Side-chain substitutions in a minibinder against phosphopantetheine adenylyltransferase

The starting design is a 65-residue minibinder that rests its second and third helices against phosphopantetheine adenylyltransferase from Bifidobacteriaceae. All structures here are computed, and every effect on binding is a prediction drawn from them, not a measurement.

Target sequence: MTIAVCPGSFDPVTNGHIDVITRCCRLFDEVHVVVAVNAMKKPLFTETERVDIIKHALADSGMTNYVVAWTDGLITDYCRKVDSPVIVKGLRQNGDYEAELGMALVNRHLAYVETMFLPANPVLEHISSSVVKDVARHGGDITGMVPDYVVPLLEKALR

Starting binder: QRYFPYDPDNPDEVVDKLAKLFKKELKKGASWETLASILMQVAPYYKKGNEKAKEFLKEVSVSSN

Computed backbone of the complex, before any changes:
């Protein structure tokens, strides 16, 4: 029985995130999708809103072996609490792999938690929360970039 | 300057310097070895309960898009 932790800010969650989470659900017995609270940033959505949005998005996925939660501590503290040996993150070709690898090694040092990277689906590789917000701020169409439930919420939040 | 000896008497000051160094090196495209080396210097402060170290490590762990 292996629990994987998929962490992120998810502000908002994107279809790239959902793709990685659902692939993770097929690989592990249980997946915890963990919204990280960053005290140094003001998010577009509160942590409880982000959890709720992710739950709505995953309800249509056909997956059932997940928990959606938030934490204001380190992701590795969450991993230790639920006895998860592994953090899973998506990896895009032009992503910041050097920083991710640096952090993965520190997490192993701090908590004996490994980091696994899933290659992003090429058709979703251009999608990030930052790109989605940028497109929406300029009046662009974000349909297909985020779950449909998120589209009106994001447009309202950025007006 | 890339190495800051462990200083239990001035933990907040050293953690602030390490955080600034990390952000500078990240912007420069530094290697994982350099970035990990900086983060590993923060770890002892976190283990001693320093709140600035905790907040910095939290920020780094989820800062990728």
């Amino acid at each position: 029985m292996t629990i994987a932790v998929c962490p992120g800010s998810f502000d908002p969650v994107t279809n790239g995130h959902i793709d990685v989470i659902t692939r993770c659900c097929r690989l592990f017995d249980e997946v915890h999708v963990v919204v990280a609270v960053n005290a140094m940033k003001k998010p577009l959505f509160t942590e409880t809103e982000r959890v709720d949005i992710i739950k709505h998005a995953l309800a249509d996925s056909g997956m059932t072996n997940y928990v959606v939660a938030w934490t204001d501590g380190l992701i590795t503290d969450y991993c230790r609490k639920v006895d998860s040996p592994v953090i899973v993150k998506g990896l895009r070709q032009n992503g910041d792999y050097e920083a991710e690898l640096g952090m993965a090694l520190v997490n192993r040092h701090l908590a004996y938690v490994e980091t696994m990277f899933l290659p992003a689906n090429p058709v979703l590789e251009h999608i990030s929360s930052s790109v989605v917000k940028d497109v929406a701020r300029h009046g662009g169409d974000i349909t297909g970039m985020v779950p449909d439930y998120v589209v009106p919420l994001l447009e309202k939040a950025l007006r | 300057q890339r190495y800051f000896p462990y200083d239990p008497d001035n933990p907040d000051e050293v953690v602030d310097k390490l955080a600034k160094l990390f952000k500078k090196e990240l912007k420069k495209g530094a290697s994982w070895e350099t970035l990990a080396s900086i983060l590993m210097q923060v770890a002892p402060y976190y283990k001693k309960g320093n709140e600035k170290a905790k907040e910095f490590l939290k920020e780094v762990s989820v800062s990728s898009n």

On binder helix 2, W32, L35, A36, L39 and M40 cover a largely nonpolar face of the target helix spanning E98 to H109, while Y46 reaches target L74 and D77. Helix 3 meets the target's D72 to L74 loop, M103, and strand residues G8, A36 and K89. Each mutant derives from the incumbent, the best design so far, and replaces it only by outranking it.

The first substitution, K to L at position 47, is predicted to impair binding. The helix 2 lysine hydrogen-bonds to target H109, which a leucine side chain cannot do. That may be the cost, although the mutant cannot be placed reliably.

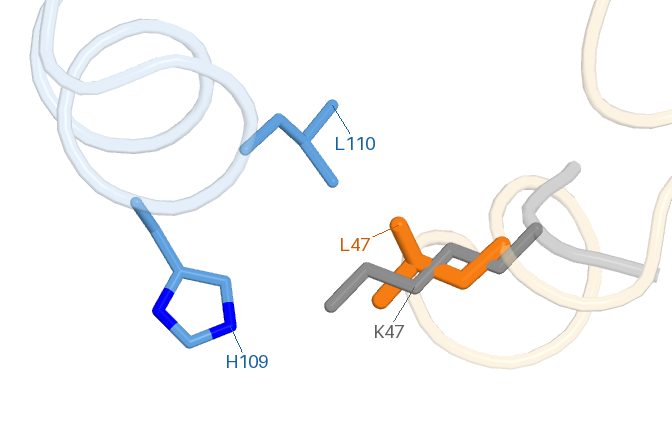
K to L at position 47, with the old side chain gray, the new one orange, and target H109 and L110 blue. Each close-up shows one of several predicted models, with close polar atoms joined by dashes; the text goes by what most predictions agree on, which may be fewer bonds.

Combining K to I at position 23, E to R at 59 and S to F at 61 is predicted to be deleterious. Of the original residues, only S61 engages the target appreciably, at K89 and M103. The new pose is uncertain, leaving the cause open.

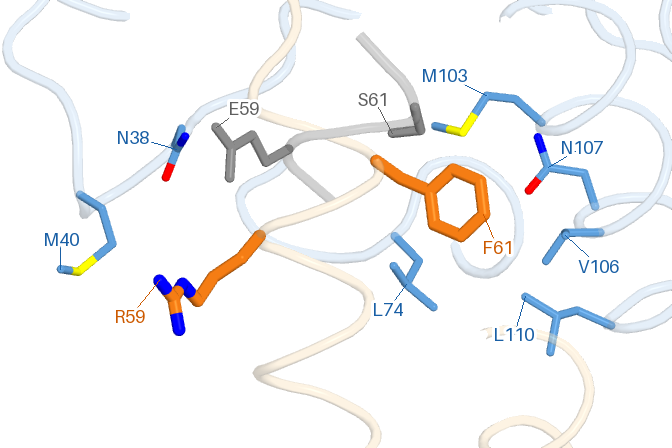
S to F at position 61 and E to R at 59, with target N38, L74 and M103.

Y to W at position 46 is predicted to impair binding. Tyrosine lies against target L74 and hydrogen-bonds to D77. No dependable pose emerges for tryptophan, but its larger ring, lacking a hydroxyl, may be unable to serve both partners.

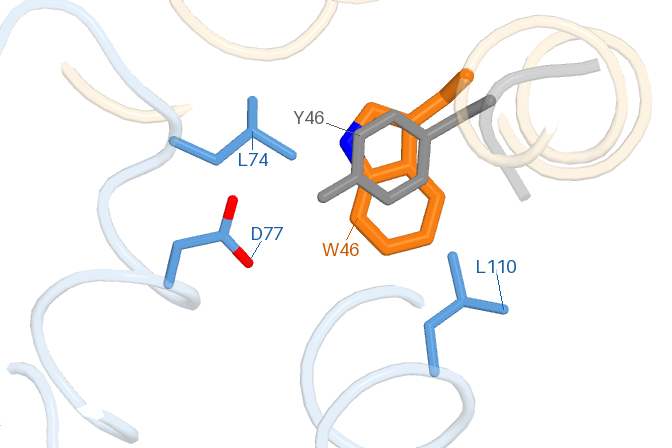
Y to W at position 46, with target L74, D77 and L110.

In helix 3, L to M at position 57 is predicted to be deleterious. Leucine only grazes target L74, M103 and L110, and methionine's placement is unresolved, so the contacts offer no explanation.

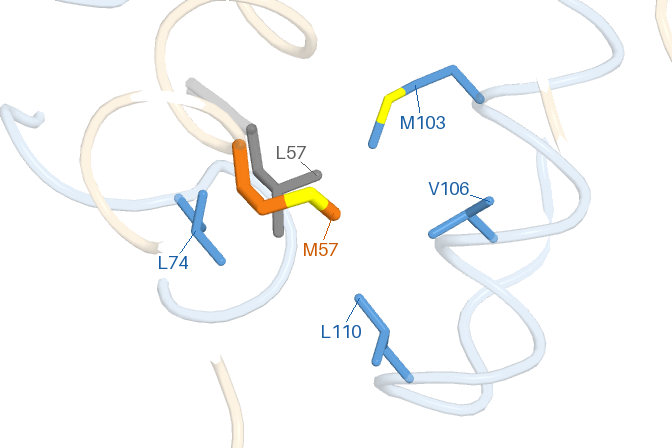
L to M at position 57, with target L74, M103 and L110.

A charge reversal, K to E at position 58, is predicted to impair binding. Lysine lies along target D72, G73 and L74, hydrogen-bonding to the D72 backbone. Glutamate cannot donate that bond and might repel the aspartate, though no trustworthy pose confirms this.

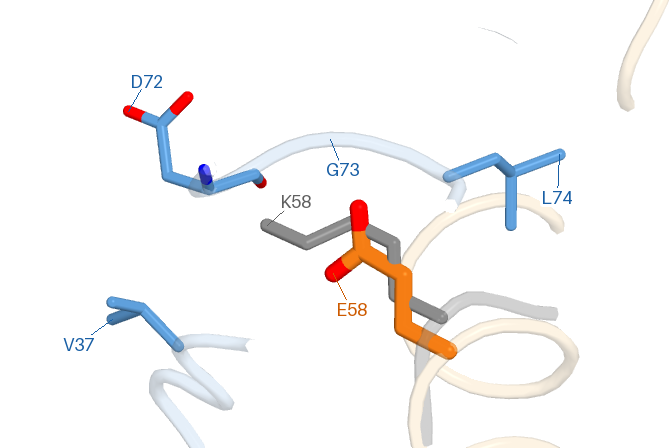
K to E at position 58, with target D72, G73 and L74.

W to Y at position 32 is predicted to be beneficial and is carried forward. Tyrosine preserves the backbone hydrogen bond to target E98 and the packing against E98, L101 and L105. Binder A36 gains contact with target L105, while binder S64 stops packing against E100. The smaller ring may let helix 2 settle more comfortably.

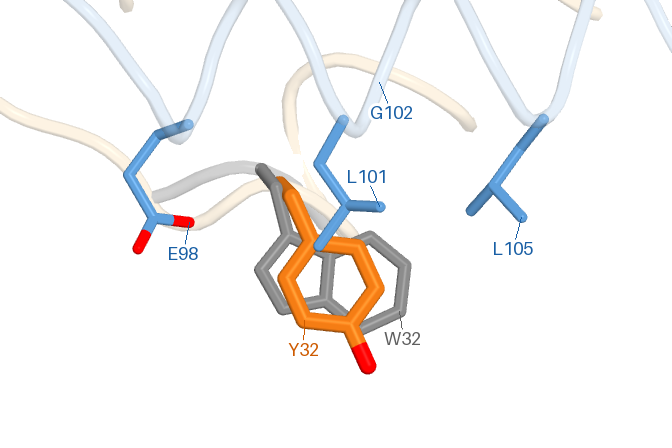
W to Y at position 32, with target E98, L101 and L105.

A mutant with L to Y at position 39, E to T at 59, V to M at 60 and S to F at 61 is predicted to be strongly deleterious. Binder L39, V60 and S61 all touch target M103, so enlarging them together may crowd it. Without a reliable pose, this remains conjecture.

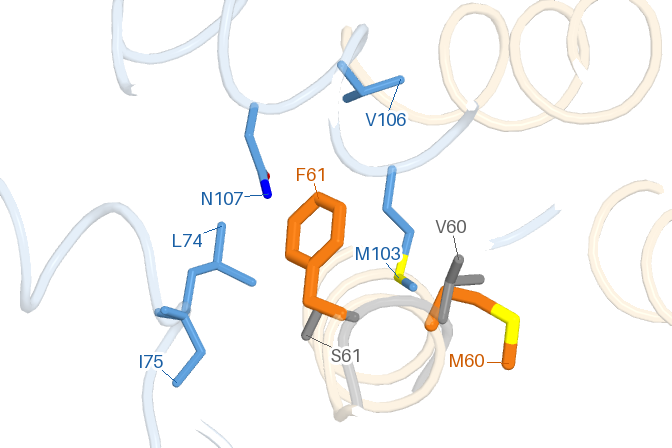
S to F at position 61 and V to M at 60, with target L74, M103 and V106.

S to Q at position 61 is predicted to improve binding greatly, giving a new incumbent. Glutamine keeps the backbone bond to target K89, packs against L74 and I75, and hydrogen-bonds to the backbone of G73 and I75. Its amide probably satisfies polar groups beyond serine's reach. Binder L57 also replaces K58 against target L74, and binder K47 meets target L110.

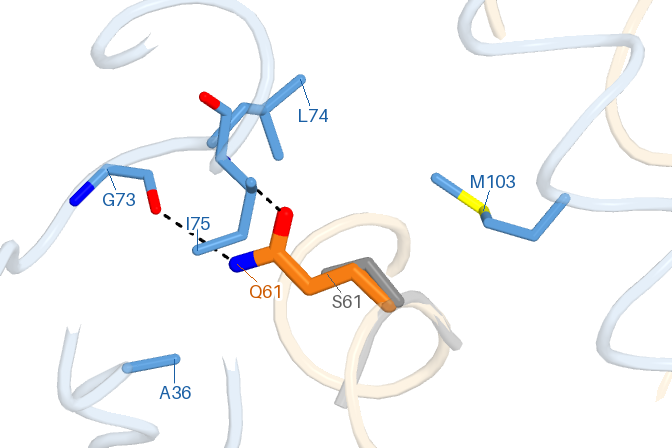
S to Q at position 61, with target G73, L74 and I75.

Together, A to H at position 36, K to Y at 54, Q to F at 61 and V to H at 62 are predicted to impair binding severely. F61 contacts target L74, M103, V106 and N107 but forfeits glutamine's hydrogen bonds, and binder Y46 loses its bond to D77. New bonds from H62 to the target's V37 and G73 backbone apparently fail to compensate, though no substitution can be blamed alone.

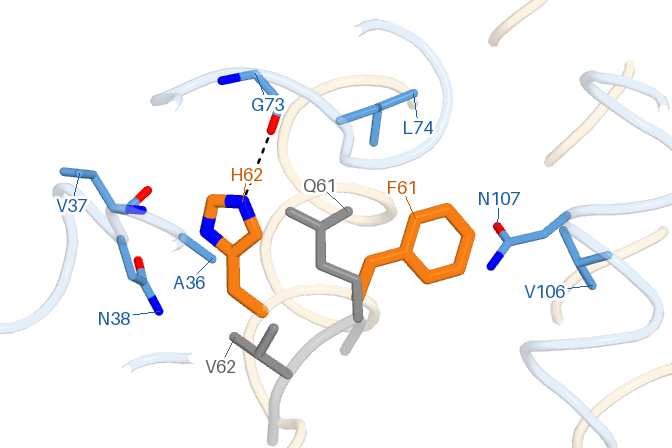
Q to F at position 61 and V to H at 62, with target V37, G73, L74 and N107.

At the C terminus, N to Q at position 65 is predicted to be neutral, and the incumbent stands. Packing against target G8 gives way to a glancing contact with H17, suggesting that the former contributes little.

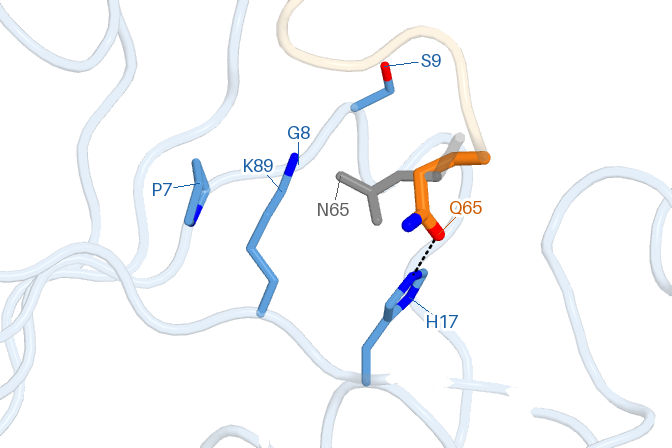
N to Q at position 65, with target G8 and H17.

Y to L at position 32 is predicted to be deleterious. Leucine retains target L101 but loses L105 and E98, including the backbone bond. An aromatic ring seems to span this helical surface better than a shorter, branched chain.

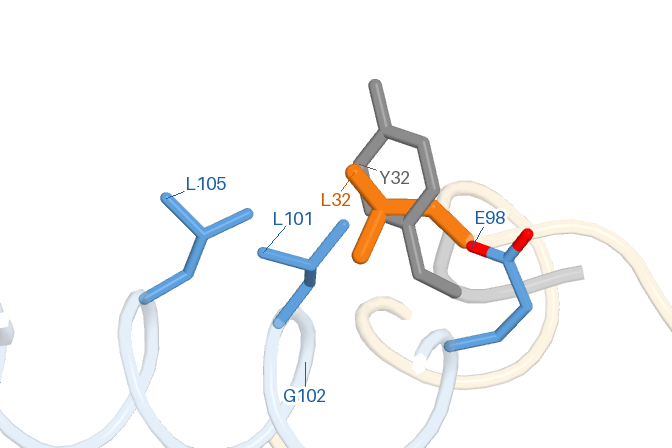
Y to L at position 32, with target E98, L101 and L105.

N to S at position 65 is predicted to be neutral and is not retained. Serine leaves target G8 and merely brushes S129, consistent with a loosely held terminus.

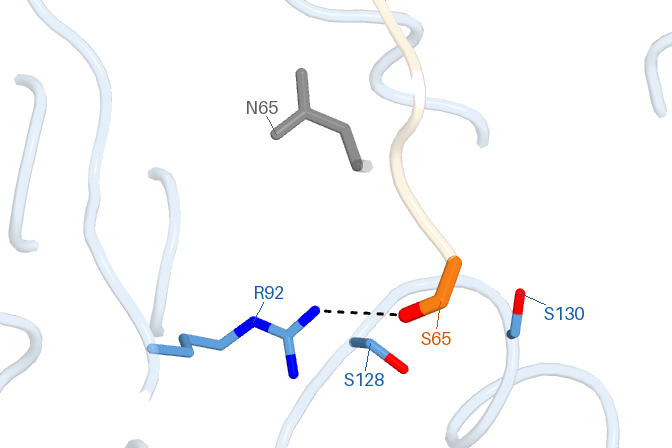
N to S at position 65, the old binder overlaid on the new pose, with target R92, S128 and S130.

The combination of L to V at position 26, A to Y at 36 and Q to E at 41 is predicted to improve binding and becomes the incumbent. V26, on helix 1, rests against target D96. Y36 covers target L105 and V106, plausibly burying more nonpolar surface, while E41 has no consistent partner. Binder K54 and E55 also gain bonds to the backbone of target D72 and A39, respectively, so the credit cannot be apportioned.

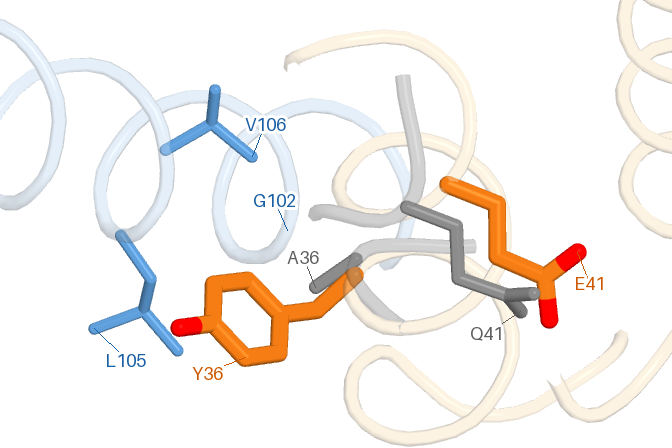
A to Y at position 36 and Q to E at 41, with target G102, L105 and V106.

Changing V to W at position 26, S to H at 63 and S to W at 64 is predicted to be strongly deleterious. W26 adds a hydrogen bond to target D96 and W64 reaches A99, but H63 loses serine's backbone bond to K89. Binder K54 and E55 lose their new bonds too. Bulk at these sites may shift the binder.

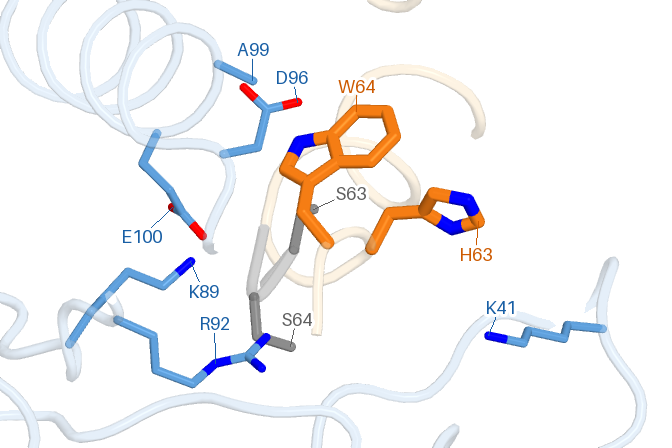
S to W at position 64 and S to H at 63, with target K41, K89 and A99.

A mutant carrying Y to F at positions 32 and 36 and S to A at 64 is predicted to impair binding markedly. Both rings keep their partners, and A64 packs against target E100, so local contacts do not explain the loss. Farther away, binder K54 and E55 again lose their bonds to the target backbone, which may contribute.

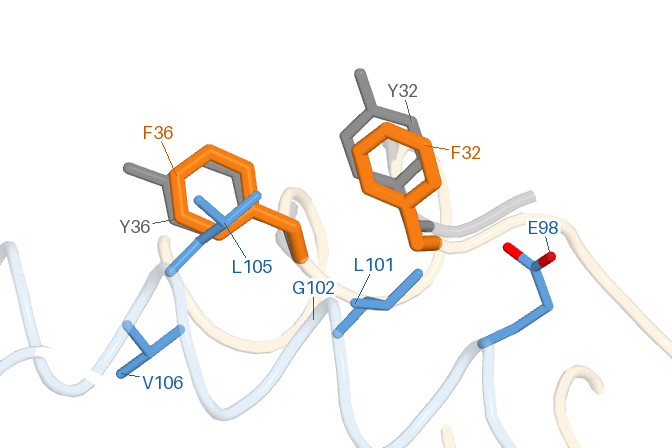
Y to F at positions 32 and 36, with target E98, L101, L105 and V106.

Introducing A to V at position 43, V to A at 60, S to A at 63 and N to S at 65 is predicted to be beneficial, and all four are kept. V43 sits against target L110, which alanine scarcely reached. A60 still contacts target M103, and A63 preserves the backbone bond to K89. S65 now hydrogen-bonds to the target's P7 backbone and makes a backbone bond with H17, while binder E59 gains a bond to target N38. Since S65 alone was neutral earlier, any benefit from it probably depends on context.

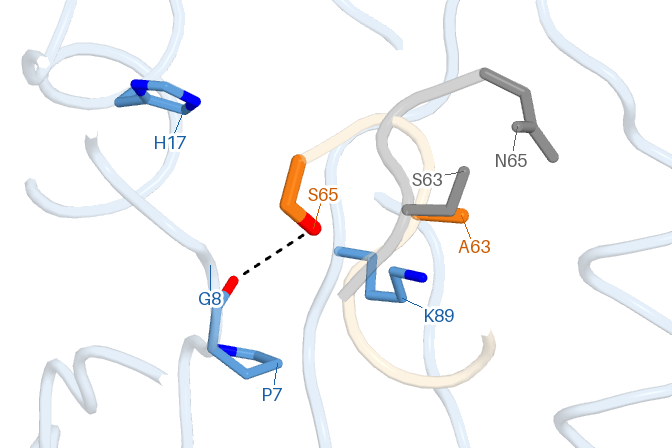
N to S at position 65 and S to A at 63, the old binder overlaid on the new pose, with target P7, H17 and K89.

The set of L to V at position 39, K to F at 52, E to L at 55 and S to A at 65 is predicted to impair binding. V39 retains target M103 and V106, and F52 finds no stable contact. L55 keeps only target M40, losing the A39 backbone bond, and A65 gives up the bonds to P7 and H17. These polar losses are a plausible joint cause.

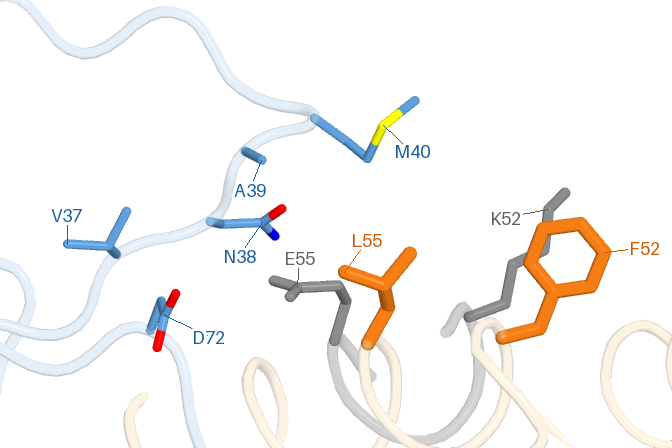
E to L at position 55 and K to F at 52, with target N38, A39 and M40.

The best design overall carries V26, Y32, Y36, E41, V43, A60, Q61, A63 and S65. Its modelled interface is confident, and it is predicted to bind far better than the start.

Final binder: QRYFPYDPDNPDEVVDKLAKLFKKEVKKGASYETLYSILMEVVPYYKKGNEKAKEFLKEAQVASS

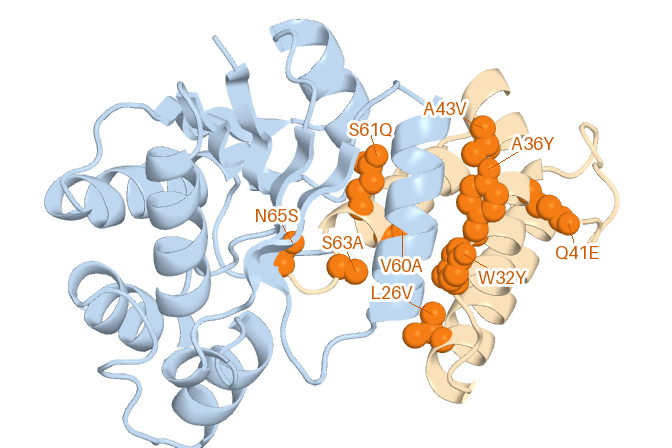
The final complex, with the target pale blue, the binder pale orange, and side chains that differ from the start as orange spheres.

The predictions favor a binder that covers the target's E98 to L110 helix with rings and aliphatic chains: tyrosines at 32 and 36, supported by L35, L39, M40 and V43. Toward the target's loops and strands they favor hydrogen bonding, most clearly from glutamine at 61, which in the final model bonds to target I75, T76, K89 and N107. Binder Y46, K54, E55 and K58 extend this polar network, E59 forms a salt bridge with target K41, and V62 supplies nonpolar packing against the strands.

Single substitutions argue against leucine at 32 or 47, tryptophan at 46, methionine at 57 and glutamate at 58. Combined mutants suggest, less certainly, keeping positions 60, 63 and 64 small, retaining the tyrosine hydroxyls, and avoiding hydrophobic replacements for the hydrogen-bonding residues at 55 and 61.